# Antibody Fv variants against the Planctomycetota UPF0102 protein DRP83_02720

Target (residues unprefixed): MWPFGPSRRQSQTPAGKPSRVPPDGQLGPRGEKLACRYLRRAGMKILARNYRCPAGEADILALDRIGAEQVLVFVEVKTRSGRRYTEPESAVNAAKQRKLRGIANYYLAAHQARVLAVRFDVVAIVIPPGGKPDIRHIPGAFE

Starting Fv (heavy chain H: and light chain L:, each numbered sequentially): VH: QVQLVQSGAEVKKPGASVKVSCKAFGYTFTDHVIHWVRQAPGQGLEWVGWIYPGDGDTNYAQKFQGRVTMTRDTSISTAYMELSRLRSDDTAVYYCARPVGAYLALDIWGQGTMVTVSS VL: DIQMTQSPSSVSASVGDRVTIACRASESVSKNLNWYQQRPGKAPQLLIYAASSLASGVPSRFSGSGSGTDFTLTINSLQPEDFATYYCQQTLVGPLTFGGGTKLEIK

Backbone model:
């Protein structure tokens, strides 16, 4: 894939025609579903969607395994129907960064987690009308 | 002891088809995509496409669209790549490989399958 | 599609030399850049992922650097087993694309 959601794959001869553009309010849930599928296809394990705690809410929690190391990953999902995200547009603002760090601290304490490395990722998704989703995964978008 | 084991070398005539297999060991076959990459003699690496064995979804490079079909049999943990209407410039070693992690690093490669297309 | 350009296409060097190989992407790929080593007659092997992280078992004489569009692979104190072809690969945006390769030959 990425992008291809369809299912999959590719570009001049899409498999099946997508239905009409969904109404407003459906992009977020669809984007999160696409992100989970993408991350799982990369071999990451999805731990939670919409994780809520006193420090706030994170879109996706996952484990990433790199060699023998496991990394706890907090994923912010951004979804739009228009043009591709630019690098600045895919960035997470300072207030959201602080919130996500707080959520990570809470999670590690609440689950008595061994010393897992923590990473914050962005998954930026464009779902154009009648087109295939374009998914970009930016690991370690901030610290 | 994760590994990918491919089928043996093939010799084909122009216009024929070839189907290369890639059997996975040591991990849950349906949890990872399998990429196919080819390399013509003396040339670089060229991405052909991928298949996700969990649901059979595929994605093909534009160059191969309409000539390549990737399938899998989850009961024997085996992925397949079939290339039709073979030409002499399809002569190459065909590799399957598995990505790992967020950076999609291809950490496990099959040994390669030589496909020779000649008259 | 993102094009990956490697330079040089080949280099001749001696054991003990320091060699640098460049890879440039046609648009930013962030740190989603992997390097592979391919010895003659063998499948490629992962060398570096995430632009600069060494894969398991890779000697410390290999290093990678860069982000965005410009990346380098450096081999310090070249050894006989390092004579191979090296490929970069971006993984940010499908289709995955490889550089054209750099063949490192013994002089």
């Amino acid at each position: 894939m990425w992008p291809f959601g369809p299912s999959r794959r590719q570009s001049q001869t899409p498999a099946g025609k997508p239905s009409r553009v969904p109404p407003d309010g459906q992009l977020g849930p669809r984007g999160e579903k696409l992100a989970c599928r993408y991350l799982r296809r990369a071999g990451m394990k999805i731990l939670a969607r919409n994780y809520r705690c006193p420090a706030g809410e994170a879109d996706i929690l996952a484990l990433d395994r790199i060699g023998a190391e496991q990394v706890l990953v907090f994923v912010e999902v951004k979804t739009r129907s228009g043009r591709r995200y630019t690098e600045p547009e895919s960035a997470v603002n300072a207030a959201k960064q602080r919130k996500l760090r707080g959520i990570a601290n809470y999670y590690l304490a609440a689950h008595q987690a061994r010393v897992l490395a923590v990473r914050f990722d962005v998954v930026a998704i464009v779902i154009p009308p009648g087109g295939k989703p374009d998914i970009r995964h930016i690991p370690g978008a901030f610290e | 002891q994760v590994q990918l084991v491919q089928s043996g070398a093939e010799v084909k005539k122009p216009g024929a088809s070839v189907k290369v297999s890639c059997k996975a060991f040591g991990y849950t076959f349906t949890d990872h995509v399998i990429h196919w990459v080819r390399q013509a003699p003396g040339q670089g690496l060229e991405w052909v496409g991928w298949i996700y064995p969990g649901d059979g979804d595929t994605n093909y490079a534009q160059k191969f669209q309409g000539r390549v079909t990737m399938t899998r049999d989850t009961s024997i943990s085996t992925a397949y790549m079939e290339l039709s209407r073979l030409r002499s410039d399809d002569t190459a070693v065909y590799y399957c490989a598995r990505p790992v992690g967020a950076y999609l690093a291809l950490d496990i490669w099959g040994q390669g399958t030589m496909v020779t297309v000649s008259s | 599609d993102i094009q990956m350009t490697q330079s040089p296409s080949s280099v001749s060097a001696s054991v003990g030399d320091r060699v640098t190989i460049a890879c440039r992407a046609s648009e930013s790929v962030s740190k989603n850049l992997n390097w592979y080593q391919q010895r003659p007659g063998k499948a490629p092997q992962l060398l570096i992922y995430a632009a600069s992280s060494l894969a398991s078992g890779v000697p410390s004489r290999f290093s990678g650097s860069g982000s965005g569009t410009d990346f380098t692979l450096t081999i310090n104190s070249l050894q006989p087993e390092d004579f191979a072809t090296y490929y970069c690969q971006q993984t940010l945006v499908g289709p995955l694309t490889f550089g054209g390769g750099t063949k490192l030959e013994i002089k």

Every structure and binding effect described here was predicted by computation, not measured.

## CDR-H2 and the target helix

H:Asp57→Asn made predicted affinity fall sharply. The aspartate had formed a salt bridge with Arg41 on a target helix, and the mutant could not be placed reliably. Asparagine is similar in size but neutral, which suggested that the negative charge mattered. The starting design remained the incumbent.

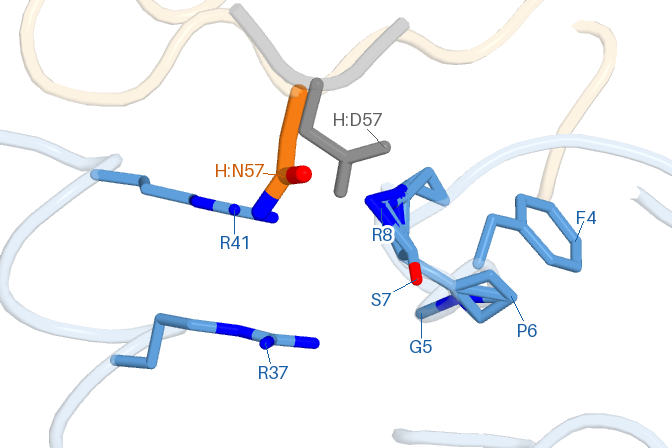
H:Asp57→Asn is overlaid on the earlier pose near Arg37 and Arg41, with the old side chain gray, the new one orange and target residues blue. In every panel, a dashed line is a polar contact in that particular model; a bond that most other predictions lack is treated as absent in the text.

## The CDR-H3 loop

H:Gly101→Trp was predicted to be very harmful and was dropped. The glycine backbone had hydrogen-bonded to the backbone of target Ala42, whereas the mutant had no dependable binding mode. Such a close approach probably left no room for an indole ring.

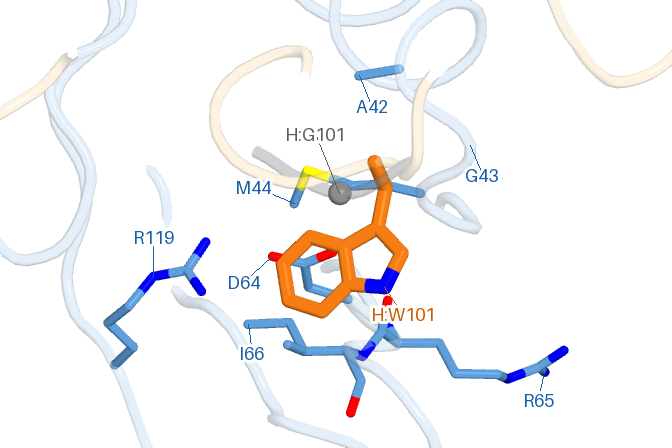
H:Gly101→Trp is overlaid on the earlier pose beside target Ala42, Asp64 and Arg65.

With H:Ala102→Ile, computed binding went down steeply, and the incumbent stood. The alanine had packed against target Pro139 while its backbone hydrogen-bonded to Asp64. The mutant's position was uncertain, but a larger, branched side chain may have pushed that backbone away from its partner.

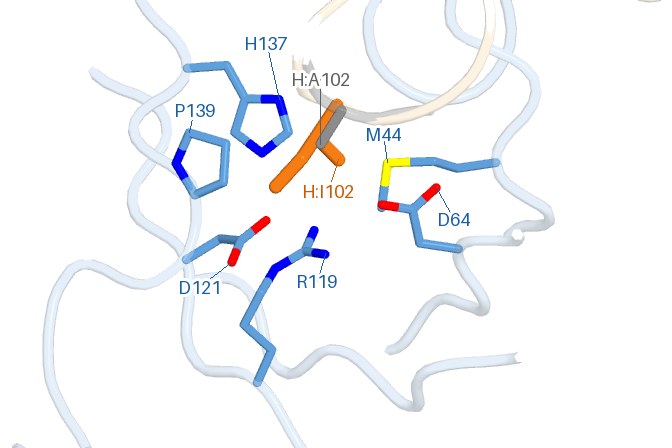
H:Ala102→Ile is shown on the earlier pose among target Met44, Asp64 and Pro139.

Combining H:Ala102→Tyr with H:Tyr103→Gly caused a large fall in predicted affinity, so neither was kept. Both original residues had rested against target Pro139, and no convincing complex emerged with the aromatic ring moved back by one position. Crowding at H:102, lost packing at H:103, or both could have been responsible.

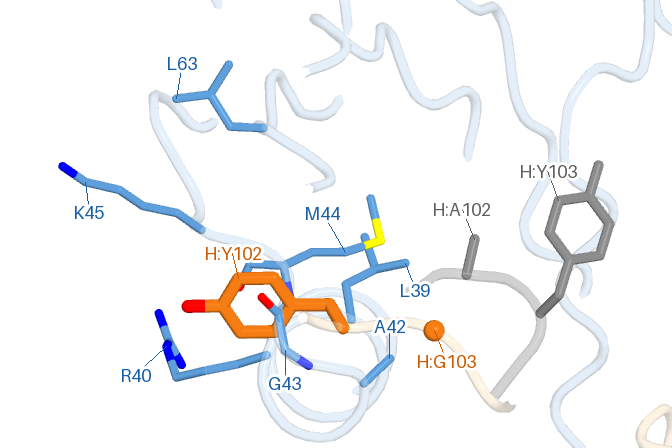
H:Ala102→Tyr and H:Tyr103→Gly are overlaid on the earlier pose near target Ala42, Gly43 and Met44.

The pair H:Val100→Asp and H:Ala102→Ile was predicted to be strongly harmful and was discarded. The valine had only grazed target Ala42 and Arg65, while the alanine had engaged Asp64 and Pro139. The mutant had no well-defined placement. Because the isoleucine was already damaging alone, the aspartate's effect remained unknown.

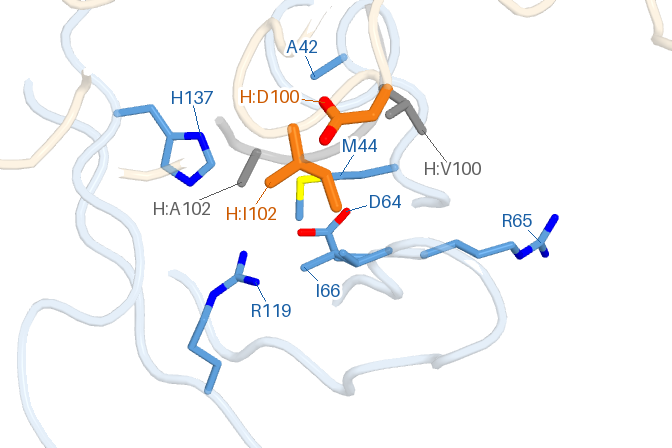
H:Val100→Asp and H:Ala102→Ile are shown on the earlier pose with target Ala42, Asp64 and Arg65.

## CDR-H2 and the target's N-terminus

Computed binding went far down with H:Asn59→Ile, which was not retained. The asparagine had made only glancing contact with target Trp2 and Pro3, and the mutant could not be positioned with confidence. Those slight contacts did not explain so large a loss.

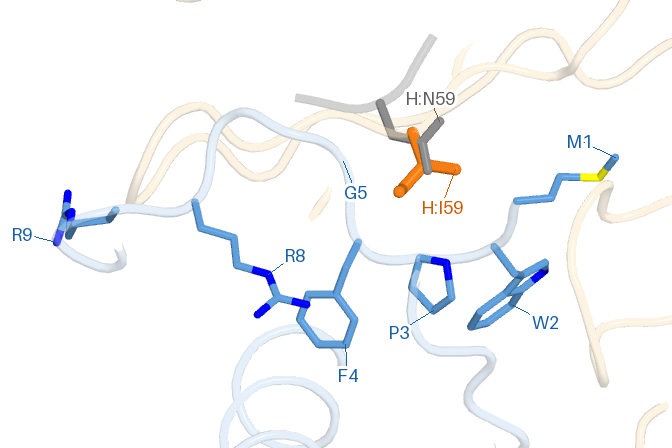
H:Asn59→Ile is shown near target Trp2, Pro3 and Phe4.

H:Asn59→Ser was predicted to be harmless but no better, leaving the incumbent in place. The Fv shifted, and the marginal contacts with Trp2 and Pro3 gave way to no consistent contact. Together, the two mutants suggested that this site tolerated a small polar residue better than a branched hydrophobic one.

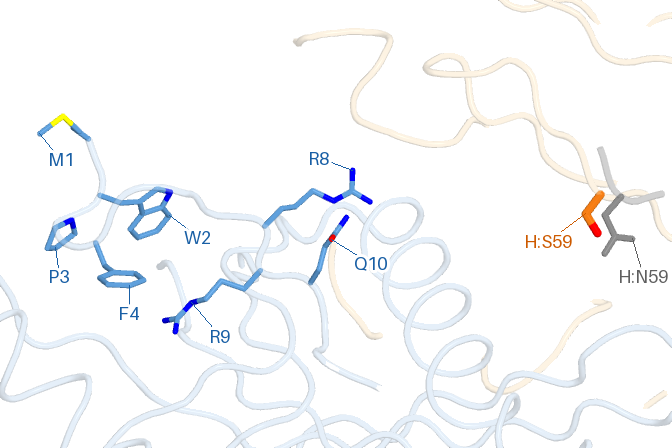
H:Asn59→Ser is shown with target Met1, Trp2 and Pro3.

## The CDR-L1 loop

L:Ser30→Tyr made predicted affinity rise greatly, and this mutant became the incumbent. The serine had scarcely reached target Ile138. The tyrosine packed against that strand residue and against Glu89 and Ser90 in a target loop, and it hydrogen-bonded to Glu89. Its ring apparently spanned a gap that serine could not, while still offering a hydroxyl. The gain came with a shift in pose and despite the loss of the salt bridge between L:Glu27 and target Arg84.

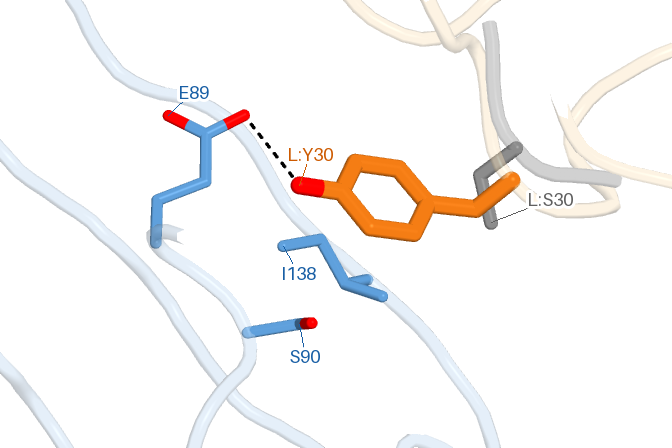
L:Ser30→Tyr is shown with target Glu89, Ser90 and Ile138.

Adding L:Glu27→Tyr and L:Asn32→Tyr sent computed binding far below that of the new incumbent, and both were dropped. The glutamate had formed a salt bridge with target Arg136, and the asparagine had hydrogen-bonded to the backbone of His137. No trustworthy pose was obtained. Tyrosine lacks the charge of one and the compactness of the other, so either replacement could have caused the loss.

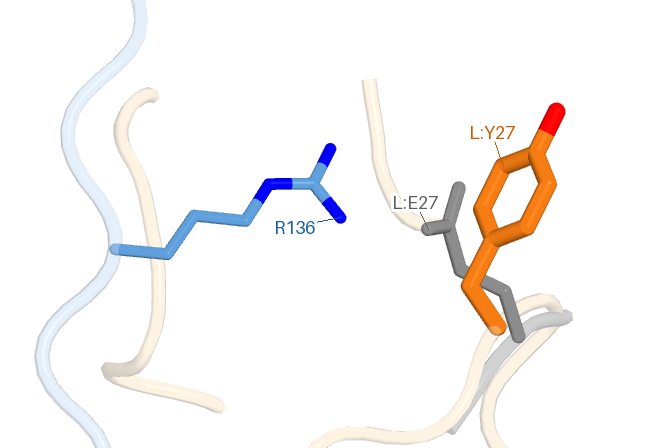
L:Glu27→Tyr is overlaid on the earlier pose beside target Arg136.

## The CDR-H2 and CDR-H3 surface

H:Asp55→Trp together with H:Ala102→Phe was predicted to be highly harmful, so the incumbent stayed. The aspartate had paired with target Arg41, and the alanine had contacted Asp64 and Pro139. The mutant's binding mode was unresolved. Lost charge and added bulk were both plausible causes, but they could not be separated.

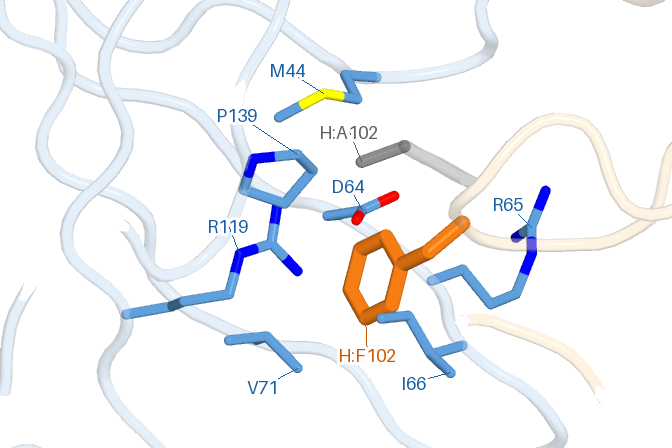
H:Ala102→Phe is shown on the earlier pose among target Met44, Asp64 and Pro139.

Predicted affinity fell steeply with H:Asp55→Arg, which was also set aside. It put a positive charge where the salt-bridge partner of target Arg41 had been, and no reliable complex was obtained. Repulsion from Arg41 and nearby Arg37 was a likely reason.

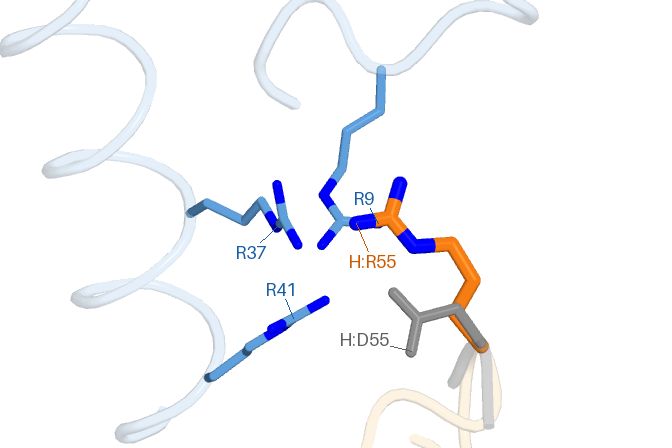
H:Asp55→Arg is overlaid on the earlier pose near target Arg9, Arg37 and Arg41.

H:Gly101→Gln drove computed binding sharply down and was not kept. In this incumbent the glycine only brushed target Ala42, Asp64 and Arg65, and the mutant lacked a credible placement. As with tryptophan, the loop may have needed glycine's small size or backbone freedom.

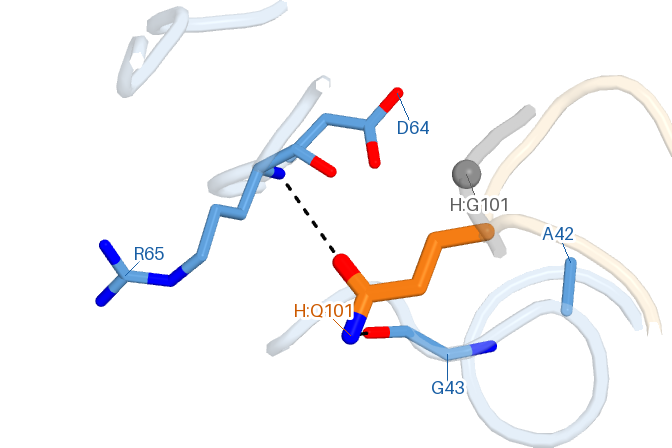
H:Gly101→Gln is shown beside target Ala42, Asp64 and Arg65.

For H:Tyr103→Leu, the fall in predicted affinity was large, and tyrosine was retained. Leucine kept the packing against target Pro139 and added Ile66, but the Fv moved. H:Ala102 exchanged Pro139 for Met44, H:Leu104 lost its packing against Ala42, and L:Glu27 lost its salt bridge with Arg136. The aromatic ring may therefore have supported an orientation that suited both chains.

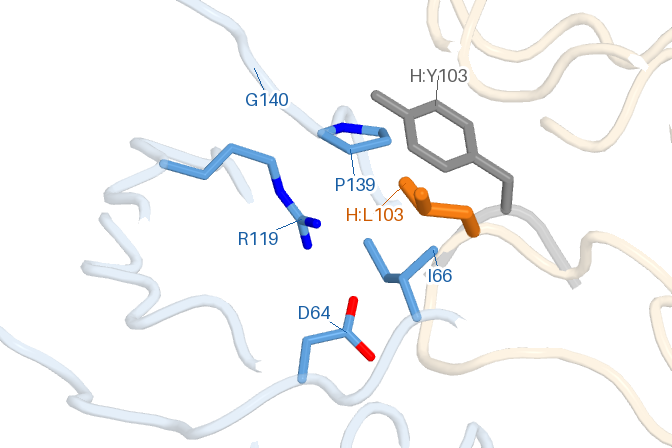
H:Tyr103→Leu is shown with target Ile66 and Pro139.

## Residues around target Tyr38 and Arg41

H:Val33→Ser in CDR-H1, combined with L:Leu96→Phe in CDR-L3, was predicted to be helpful, and both entered the incumbent. The valine had simply packed against target Arg41. Serine kept that packing and added hydrogen bonds to the Arg41 backbone from its own backbone and side chain. The phenylalanine lightly touched Tyr38, where leucine had made no persistent target contact. Meanwhile, H:Asp55 switched its salt bridge from Arg41 to Arg37. The new hydrogen bonds offered a plausible explanation, but neither replacement was tested alone.

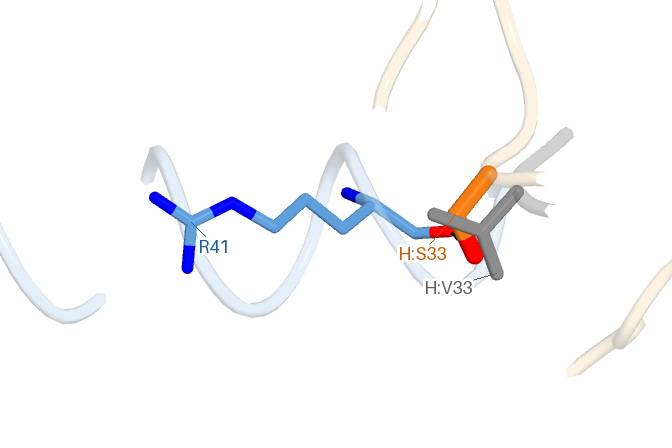
H:Val33→Ser is shown beside target Arg41.

With H:Pro99→Ser in CDR-H3, computed binding went up, and the mutant became the incumbent. Proline had skimmed target Arg41 and Ala42, and serine only skimmed Arg41. The new contacts lay elsewhere: H:Trp50 packed against Tyr38, and H:Asn59 hydrogen-bonded to Arg41. Removing the rigid proline ring may have let neighbouring residues settle against the helix.

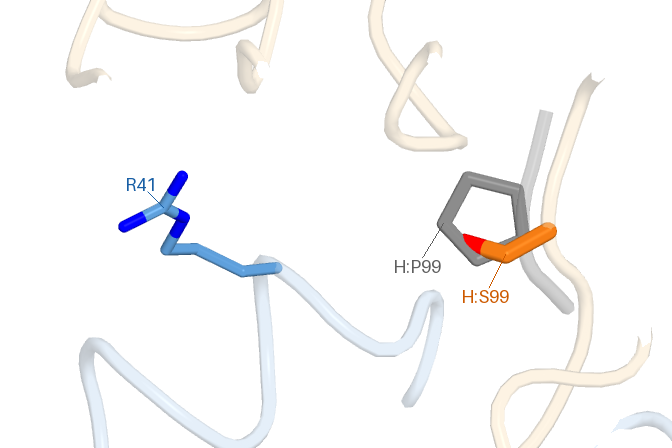
H:Pro99→Ser is shown beside target Arg41.

## The whole interface

The best design overall carried H:Val33→Ser, H:Pro99→Ser, L:Ser30→Tyr and L:Leu96→Phe. Its computed binding was far above that of the start, and its interface was predicted with confidence.

Final Fv: VH: QVQLVQSGAEVKKPGASVKVSCKAFGYTFTDHSIHWVRQAPGQGLEWVGWIYPGDGDTNYAQKFQGRVTMTRDTSISTAYMELSRLRSDDTAVYYCARSVGAYLALDIWGQGTMVTVSS VL: DIQMTQSPSSVSASVGDRVTIACRASESVYKNLNWYQQRPGKAPQLLIYAASSLASGVPSRFSGSGSGTDFTLTINSLQPEDFATYYCQQTLVGPFTFGGGTKLEIK

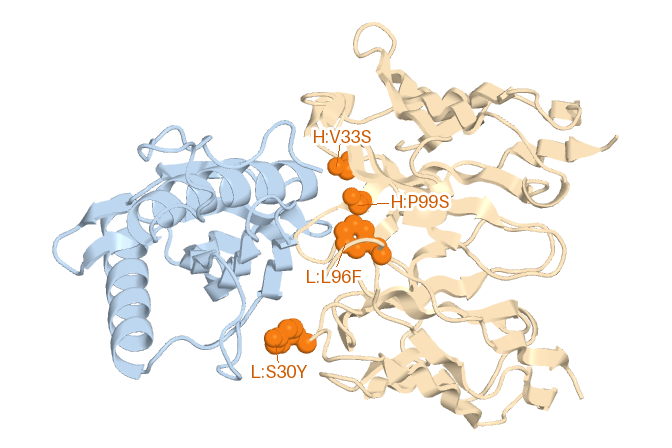
The final complex is shown with the target pale blue, the Fv pale orange and the side chains that differ from the start as orange spheres.

At the target helix, the predictions favored acidic, aromatic and small polar residues around Arg41. H:Asp57 formed salt bridges with Arg37 and Arg41, H:Trp50 and H:Tyr52 supplied packing, and H:Ser33 and H:Asn59 supplied hydrogen bonds. The serine at H:33 was favored as a pair with L:Phe96.

In CDR-H3, they favored serine over proline at H:99, followed by the very small H:Gly101 and H:Ala102, whose backbones bonded to target Ala42 and Asp64. The aromatic H:Tyr103 covered Pro139, and the hydrophobic H:Leu104 lay against Ala42.

On the light chain, they favored a long, hydroxyl-bearing aromatic at L:30 to reach target Glu89, Ser90 and Ile138. The acidic L:Glu27 paired with Arg136, against which L:Leu92 and L:Val93 packed. The amide of L:Asn32 met the His137 backbone, and the framework residue L:Tyr49 rested on Ile66.

The predictions disfavored neutralizing H:Asp57, reversing the charge of H:Asp55, enlarging H:Gly101 or H:Ala102, placing isoleucine at H:59 or leucine at H:103, and introducing tyrosines at L:27 and L:32 together.